Mutations in a minibinder against an SRPBCC family protein

The target is an SRPBCC family protein from a Solirubrobacterales bacterium.

Target sequence: MPTVTRKKKLSASPDQVYDLVSDPARLPDWWPRVVRVEDVAGRAGTERTRWTSVLGADSGRMLRLDYRCTAATRPRRYEWEHELDGTPYEAHLARQSFEIRITEAEGMSEVSLTTVNTLRGSARIAGFSMKKGQKELIDGALQALGKIFDGKAEG

Starting binder sequence: MDDDDEFSLEDGFEEVIILFGSEIMFFMSEEDLIELAEEIAEYQERRERRRRRRRRRRRRDDDDYYRRRR

Backbone model:
């Protein structure tokens, strides 16, 4: 089961970070490829929130993926997962989830972003290779958060 | 450029790469990858057509309500 965790320190309080990352409407600001979010149902920052992320592919096509918040403990933890039932992905992907943990350190926040992908059947053999792509994805997301909160390019 | 294109096999491959990463191609057969990409393309097309239908029906319902009430 490929699980990838990456971390970044941000010049913001845990409450400030949480309010951004727990609002699906803000995903285009920091989640790679998301151009907009549609069909938000439920209150942002709660376990019942659902939404559709619209991703821009390199071809210019728009691809829609459905997500649901599965845990929300302000300001420390926010989780969501891909809604896979009835999609073609479900034959190969049993679960895809994301978790943000936020801890305070010296007036700053350390953000841990974790992806969990549980593969099915022959796709399970690819799980080791999937880690590299997931690392790049979440490093990009964390770098975008750094630009938002630190106001400068941070390494 | 601004045409309302059907989802293609290439769109399905792009989504496979987005979800699973490009390295999955080393571990799934070409036939399995093509089949998955085709299924994704068909799914995204059906979803887009359903979204357009829902938007058109919503506008029609608003017109009927407003006409009846002014």
């Amino acid at each position: 089961m490929p699980t990838v965790t990456r971390k970044k320190k941000l010049s913001a309080s845990p409450d400030q970070v949480y309010d951004l990352v727990s609002d699906p409407a803000r995903l285009p600001d920091w989640w790679p490829r998301v151009v907009r979010v549609e069909d938000v149902a439920g209150r942002a920052g709660t376990e019942r929130t659902r939404w559709t992320s619209v991703l821009g592919a390199d071809s210019g096509r728009m691809l829609r993926l459905d997500y649901r918040c599965t845990a929300a403990t302000r300001p420390r933890r926010y989780e969501w997962e891909h809604e896979l039932d009835g999609t073609p992905y479900e034959a190969h992907l049993a679960r895809q989830s994301f978790e943000i943990r936020i801890t305070e350190a010296e007036g700053m926040s350390e953000v841990s972003l974790t992806t969990v992908n549980t593969l099915r059947g022959s796709a399970r053999i690819a799980g080791f290779s999937m880690k590299k792509g997931q690392k790049e994805l979440i490093d990009g997301a964390l770098q975008a958060l750094g630009k938002i909160f630190d106001g400068k390019a941070e390494g | 450029m601004d045409d309302d294109d059907e989802f293609s096999l290439e769109d399905g491959f792009e989504e496979v790469i987005i979800l699973f990463g490009s390295e999955i191609m080393f571990f799934m057969s070409e036939e399995d990858l093509i089949e998955l990409a085709e299924e994704i393309a068909e799914y995204q097309e059906r979803r887009e057509r359903r979204r357009r239908r829902r938007r058109r029906r919503r506008r029609r319902d608003d017109d009927d309500y407003y006409r009846r009430r002014r």

The structures and effects described here all come from computational prediction, and none has been checked by experiment.

1. The first round combined I18T in the binder's first helix with I40M in its third. Ile18 had rested against the target's Arg33, and Ile40 against the target's Pro88 and Tyr89. Computed binding went down, and the starting design remained the parent sequence. The variant could not be placed reliably on the target. Threonine offers less nonpolar surface than isoleucine and methionine is more flexible, so either could have loosened the fit.

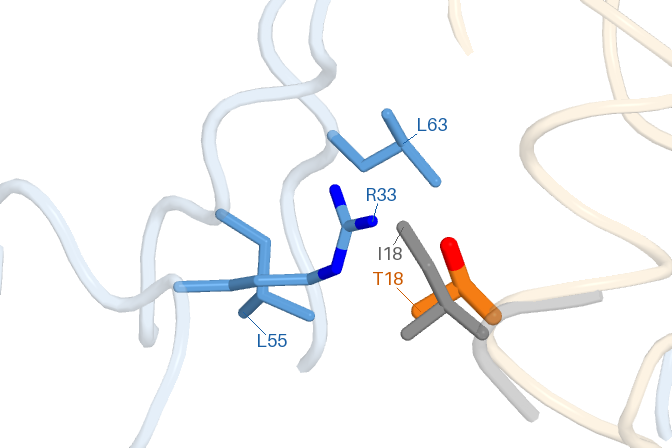
The I18T site with target residues Arg33, Leu55 and Leu63; in the close-ups the old side chain is gray, the new one orange and the target blue. The close-ups each come from a single predicted structure, whose polar contacts are dashed; the text counts only contacts that most of the models share.

2. R51Y changed a third-helix arginine that formed a salt bridge with the target's Glu38 and lay against its Arg64, close to the positive charges of both Arg64 and Arg36. The variant was predicted to bind much more tightly and became the parent sequence. Tyr51 packed against all three target residues. A neutral ring probably relieved the repulsion while giving the arginines a flat surface to lie on, which would have outweighed the lost salt bridge.

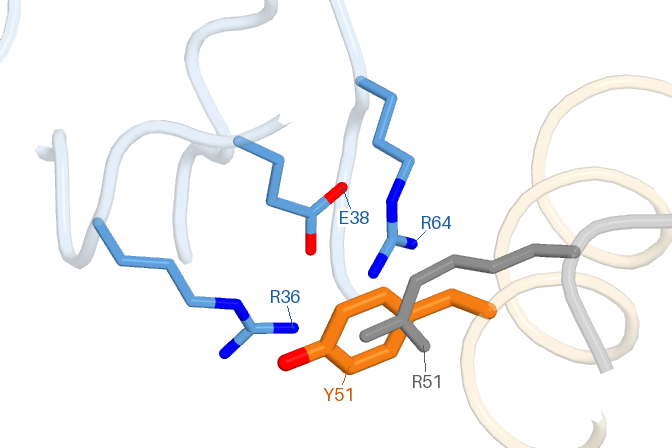
R51Y beside the target's Arg36, Glu38 and Arg64.

3. Next came E23W, E39W and Y43N together. The binder's Glu23, in the second helix, had touched target Ser129; in the third helix, Glu39 had grazed target Pro88 and Tyr43 had covered target Thr87, Pro88 and Tyr89. This set came out far behind in the prediction and was discarded. With no dependable model of the complex, the cause was uncertain. Asparagine could hardly replace the tyrosine's broad packing surface, and the tryptophans may have been too bulky.

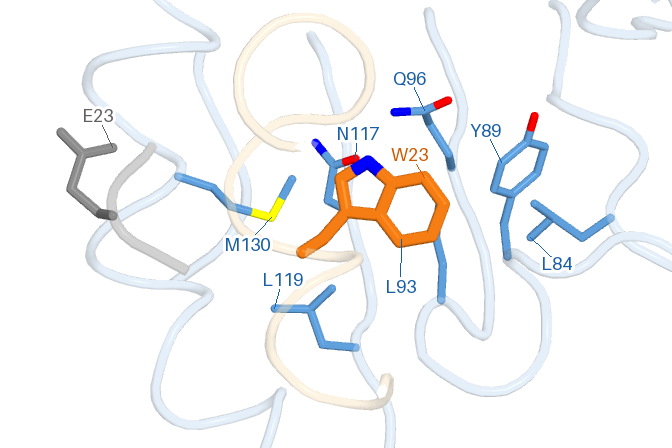
E23W, with the variant laid onto the earlier design's pose, shown with target residues including Tyr89, Leu93, Leu119 and Met130.

4. D11E lengthened an acidic side chain in the first helix, where the binder's Asp11 lay against the target's Arg61. Computed binding barely moved, and the parent sequence was kept. Glu11 still touched Arg61 and also reached target Ser59, but with the charge preserved, the extra length apparently mattered little.

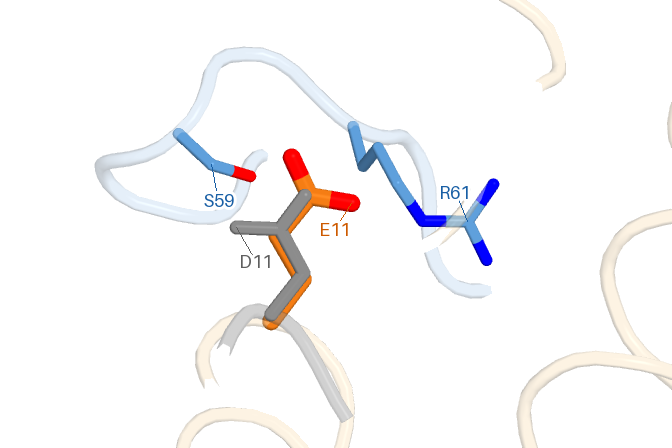
D11E with the target's Ser59 and Arg61.

5. This round introduced F27M, L36F and Q44R. The binder's Phe27, in the second helix, had packed against target Ile125 and Ala126, and Leu36, in the third, against target His92. Its Gln44 had lain on target Leu63 and Arg64, hydrogen bonding to the Arg64 backbone and to target Tyr89. The calculation strongly disfavored the combination, which was dropped. Met27 kept the same neighbors and Phe36 added target Pro88 and Tyr89, but Arg44 made no lasting contact. Losing the glutamine's hydrogen bonds while bringing a positive charge near Arg64 was a plausible cause, although Q44R was not tested alone.

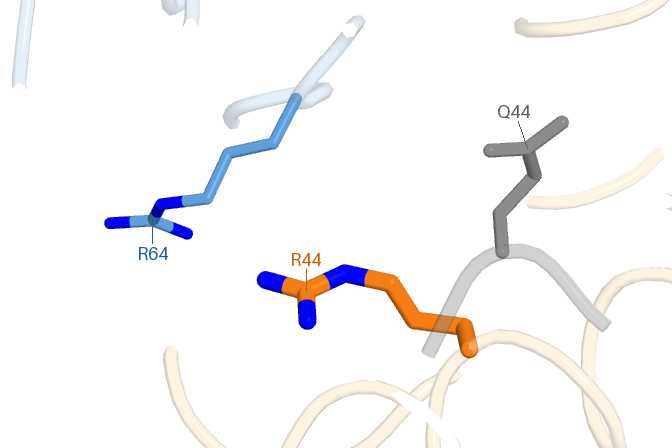
Q44R near the target's Arg64, with the old binder laid onto the new pose.

6. E6P and E15A replaced two glutamates. The binder's Glu6, in the N-terminal loop, had only brushed target Arg61, while Glu15, in the first helix, formed a salt bridge with Arg61 and touched target Leu63. Computed binding went up sharply, and both mutations entered the parent sequence. Ala15 kept the Leu63 contact. Arg61 now hydrogen bonded to the binder's backbone at Asp5 and Pro6, packed against its Phe7 and formed a salt bridge with its Asp11. Proline may have steadied the loop, and alanine may have suited the leucine better while freeing Arg61 for other partners; their contributions could not be separated.

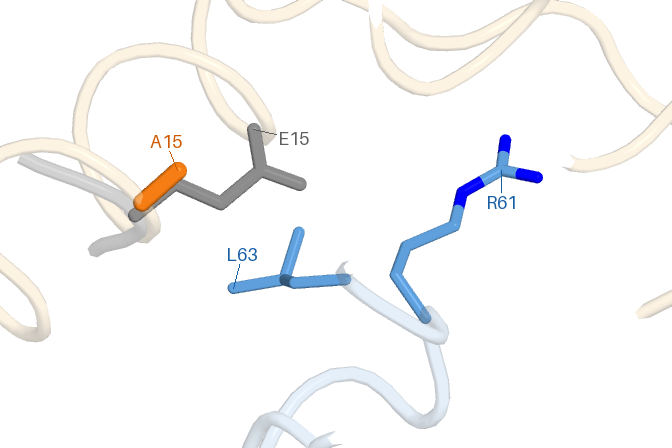
E15A with the target's Arg61 and Leu63.

7. D3Q, L19V and I40A were made together. The binder's Asp3, in the N-terminal loop, had scarcely reached target Arg61; Leu19, in the first helix, had packed against target Leu65 and Tyr89, and Ile40 against target Pro88 and Tyr89. The variant came out ahead in the prediction and became the parent sequence. Gln3 hydrogen bonded to the backbone of target Gly60 and, through its own backbone, to Arg61. Val19 kept its neighbors, added target His82 and made a backbone hydrogen bond to target Gln96, while Ala40 retained only Tyr89. The smaller side chains may have let the helices settle closer, though the better-attached loop could equally explain the gain.

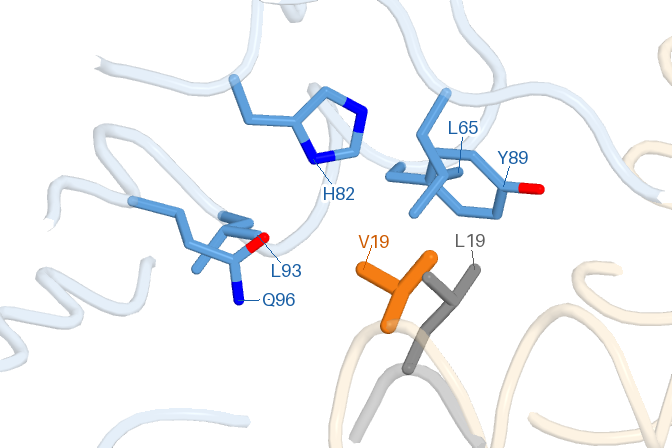
L19V among the target's Leu65, His82, Tyr89, Leu93 and Gln96.

8. S22P and D32P put prolines early in the binder's second and third helices, at positions with no persistent target contact. The prediction was essentially unchanged, and neither was adopted. Pro22 just grazed target Gly133, and Pro32 stayed clear of the target. Proline is often tolerated in the first turn of a helix, which may explain why it cost nothing evident.

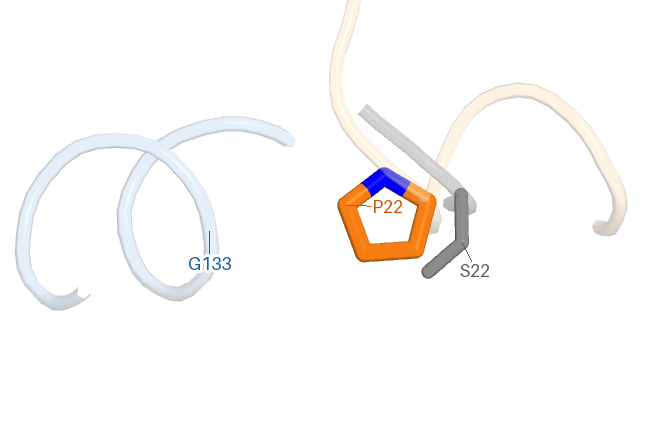
S22P near the target's Gly133.

9. The mutations here were F26K, E39R and D61G. Of the original binder residues, only Glu39 had a steady contact, with target Pro88. The variant came out level with the parent sequence and was set aside. Arg39 still leaned on Pro88, and the other two positions remained off the interface. The contact at position 39 probably used the nonpolar stem that glutamate and arginine share, leaving the charge unimportant.

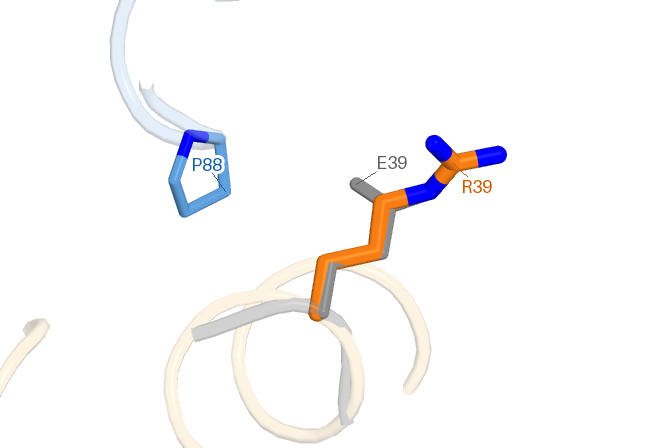
E39R beside the target's Pro88.

10. D5A, F7L and D11E all involved binder residues around target Arg61. Asp5 had hydrogen bonded to it through the backbone, Phe7 had packed against it, and Asp11 had formed a salt bridge with it as well as a hydrogen bond to target Ser59. The calculation showed no real preference, so the parent sequence stood. The Ser59 bond disappeared, but each replacement preserved its interaction with Arg61, presumably because alanine supplied the same backbone, leucine a nonpolar surface and glutamate the same charge.

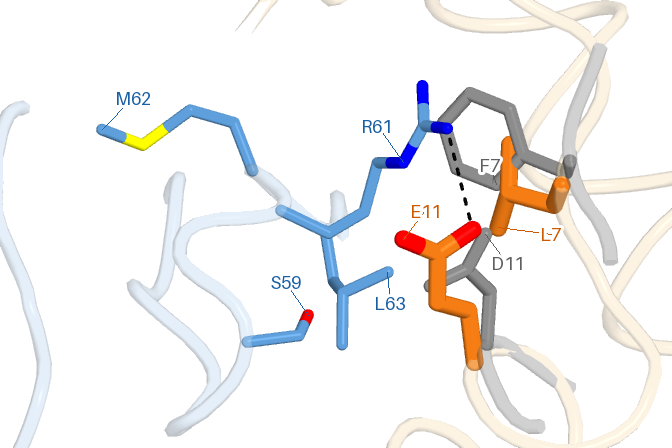
D11E and F7L with the target's Ser59, Arg61, Met62 and Leu63.

11. M1V was paired with F27K. The binder's Met1 had touched target Arg61, and Phe27 had lain across Ile125, Ala126 and Ser129 on a target helix. Predicted binding stayed about where it was, and the pair was not retained. Val1 touched target Gly60 and Arg61, while Lys27 kept only Ala126. That the ring could go so cheaply suggested this patch contributed little.

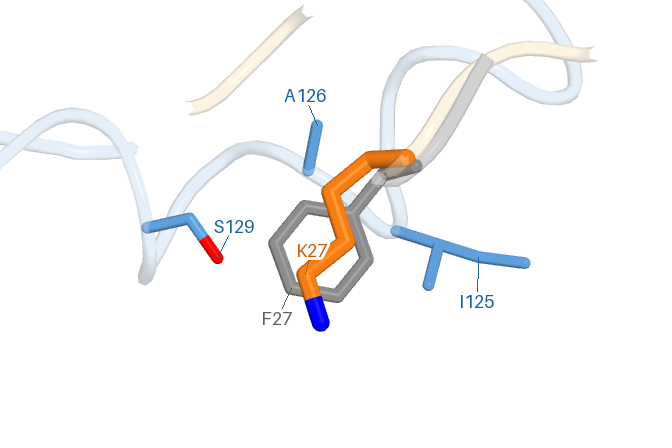
F27K with the target's Ile125, Ala126 and Ser129.

12. D5A and D11E returned, now with S29P in the loop before the binder's third helix. Asp5 and Asp11 had engaged target Arg61, Asp11 also bonding to target Ser59, whereas Ser29 had no regular partner. The set was computed to be neutral and was left behind. The backbone bond and salt bridge to Arg61 survived, the Ser59 bond did not, and Pro29 merely skimmed target Ser122. The interactions that mattered had apparently been preserved.

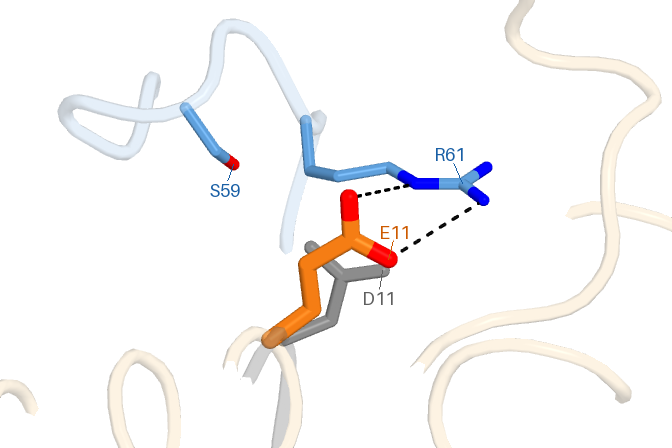
D11E next to the target's Ser59 and Arg61.

13. M1V was tried alone, replacing the terminal methionine that rested on target Arg61. It made no appreciable difference to computed binding, and the parent sequence kept Met1. Val1 contacted target Gly60 and Arg61, and the binder's Gln3 gained a hydrogen bond to the backbone of target Met62 as its Asp11 lost the one to target Ser59. The flexible terminus seemed to be exchanging contacts of similar worth.

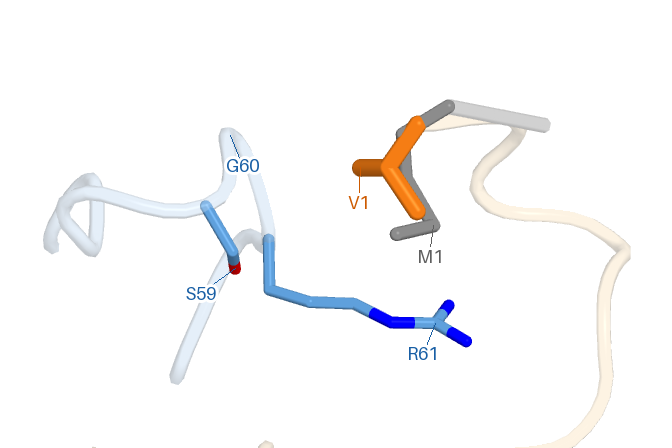
M1V with the target's Ser59, Gly60 and Arg61.

14. F7L was combined with Y43I and R47Q in the third helix. The binder's Phe7 had touched target Arg61, and Tyr43 target Thr87 and Pro88. Its Arg47 had lain along target Arg64, with a hydrogen bond to target Thr52 and a salt bridge to target Asp66. This variant was predicted to bind more weakly and was rejected. Leu7 kept its contact, Ile43 reached only Pro88, and Gln47 lost Thr52 and held Asp66 by a neutral hydrogen bond, although the binder's Arg50 picked up a salt bridge there. Since F7L had been tolerated in round 10, the third-helix mutations were the likelier cause.

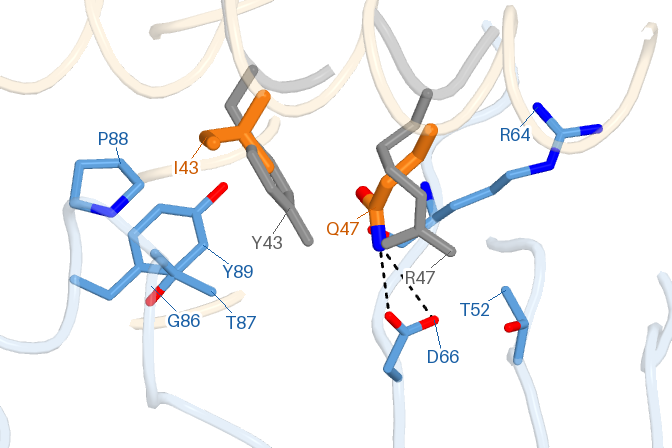
Y43I and R47Q with target residues including Thr52, Arg64, Asp66, Thr87 and Pro88.

15. Three binder phenylalanines changed in F7W, F20W and F27L. Phe7 had touched target Arg61, Phe20 had sat among target Tyr89, His92, Leu93 and Leu119 at the end of the first helix, and Phe27 had covered target Ile125, Ala126 and Ser129. The combination was computed to be unfavorable and went no further. Trp7 spread onto target Met62 and Leu63, and Leu27 touched Ala126 and target Met130. Trp20 lost Tyr89 but gained Met130 and a backbone hydrogen bond to target Gln134. The contacts did not readily explain the decline, though the larger rings may have fitted less comfortably.

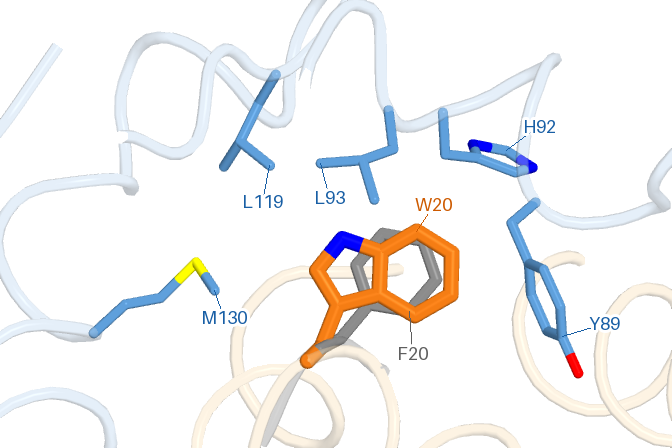
F20W among the target's Tyr89, His92, Leu93, Leu119 and Met130.

16. A15L and D32K altered the binder alanine that touched target Leu63 and an aspartate away from the interface. Computed binding went down, leaving the parent sequence in place. Leu15 still met Leu63 and Lys32 made no steady contact, but hydrogen bonds were lost between binder Glu14 and the target's Ser59 backbone, and between binder Gln44 and target Tyr89. Leucine may have crowded its neighbors, consistent with the gain when alanine replaced glutamate in round 6, though the charge reversal at position 32 could also have contributed.

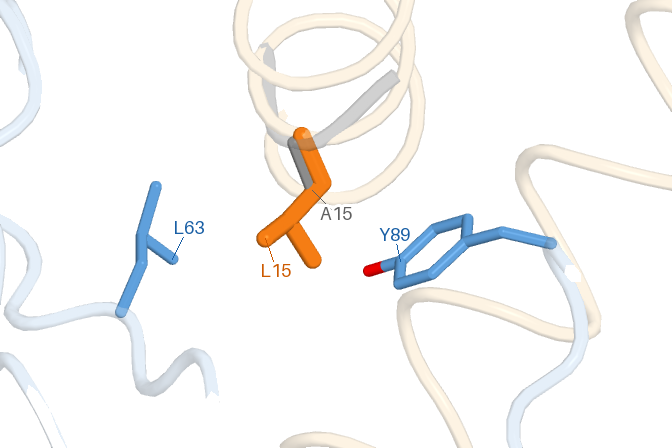
A15L with the target's Leu63 and Tyr89.

17. This round brought together D5E, F7L and L36R. The binder's Asp5 and Phe7 had contacted target Arg61, and Leu36 had packed against target Pro88, Tyr89 and His92. The variant came out behind in the prediction and was not kept. Glu5 and Leu7 maintained their contacts. Arg36 in the binder touched His92 and hydrogen bonded to the Pro88 backbone but no longer packed on Pro88 or Tyr89, and binder Glu14 lost its bonds to target Ser59. Because positions 5 and 7 had accepted changes before, a charged residue on this largely nonpolar patch was the main suspect.

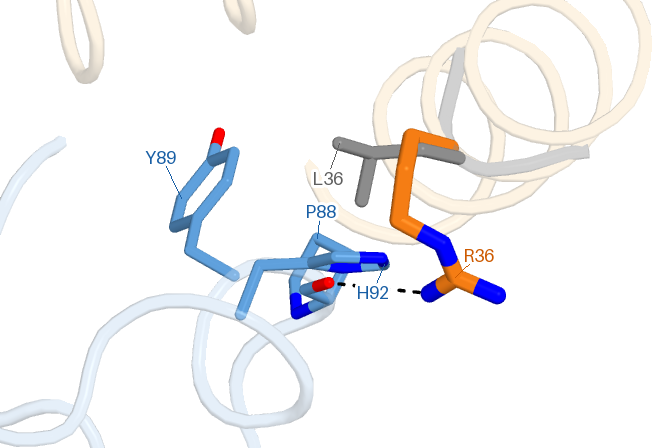
L36R with the target's Pro88, Tyr89 and His92.

18. F27K was tested by itself, removing the ring that lay on target Ile125, Ala126 and Ser129. The calculation neither favored nor disfavored it, and Phe27 stayed in the parent sequence. Lys27 ran alongside target Ala126, Phe128 and Ser129. As round 11 had suggested, an aromatic residue seemed unnecessary here, perhaps because lysine's long stem could pack while its charge remained in water.

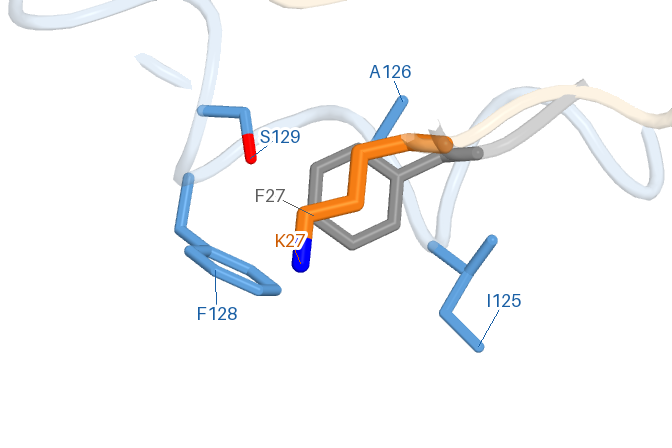
F27K beside the target's Ile125, Ala126, Phe128 and Ser129.

19. E14Y, I24V and A40L changed one residue in each binder helix. Glu14 had touched target Ala57 and hydrogen bonded to target Ser59, close to the like charge of target Asp58. Ile24 had grazed target Ala126, and Ala40 had touched target Tyr89. Computed binding was about the same, and the mutations were not taken up. Tyr14 packed against Ala57 and Asp58, Val24 lost contact, and Leu40 reached target Pro88 as well as Tyr89. Added packing and relief of repulsion may have offset the lost hydrogen bonds, and position 40 evidently did not have to be small.

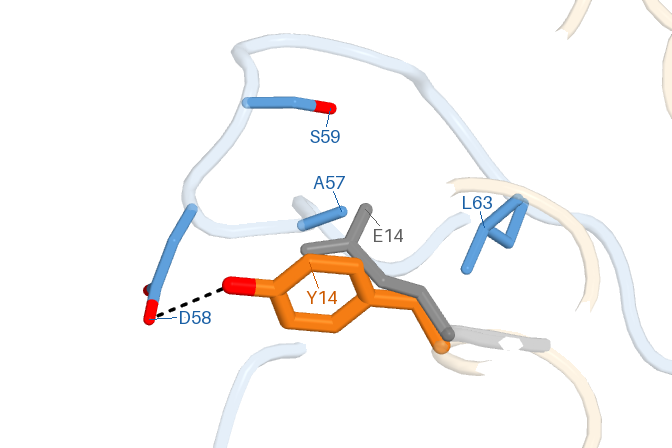
E14Y with the target's Ala57, Asp58, Ser59 and Leu63.

The best design was the one from round 7, carrying D3Q, E6P, E15A, L19V, I40A and R51Y. It was predicted to bind much more tightly than the starting design, with a confidently modelled interface.

Final binder sequence: MDQDDPFSLEDGFEAVIIVFGSEIMFFMSEEDLIELAEEAAEYQERRERRYRRRRRRRRRDDDDYYRRRR

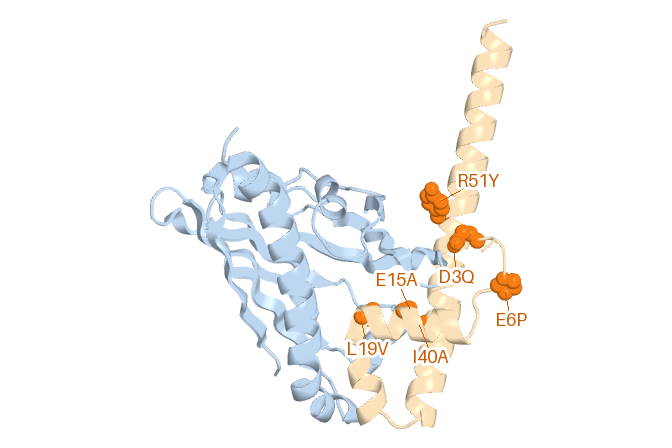
The final complex, with the target pale blue, the binder pale orange and the side chains that differ from the start as orange spheres.

The predictions favored a binder that met this target in three areas. Around the target's Leu63, Leu65, Pro88, Tyr89, His92 and Leu93, they preferred closely fitting, largely nonpolar residues: alanine at binder position 15, valine at 19, phenylalanine at 20, leucine at 36 and tyrosine at 43. Around the target's Arg64, they favored Gln44 for hydrogen bonding, Arg47 to pair with target Asp66, and a neutral aromatic ring at 51, the only gain traced to a single mutation. At the target's Arg61, they favored a binder loop containing Gln3 and Pro6 and offering backbone hydrogen bonds, backed by a nonpolar residue at 7 and either acid at 11.

Binder positions 1, 5, 27 and 39 accepted other side chains with little computed effect. The choices to avoid were arginine at 51 and, less certainly because they came in combinations, arginine at 36 or 44, larger residues at 15 or 20, and smaller replacements for Ile18, Tyr43 or Arg47.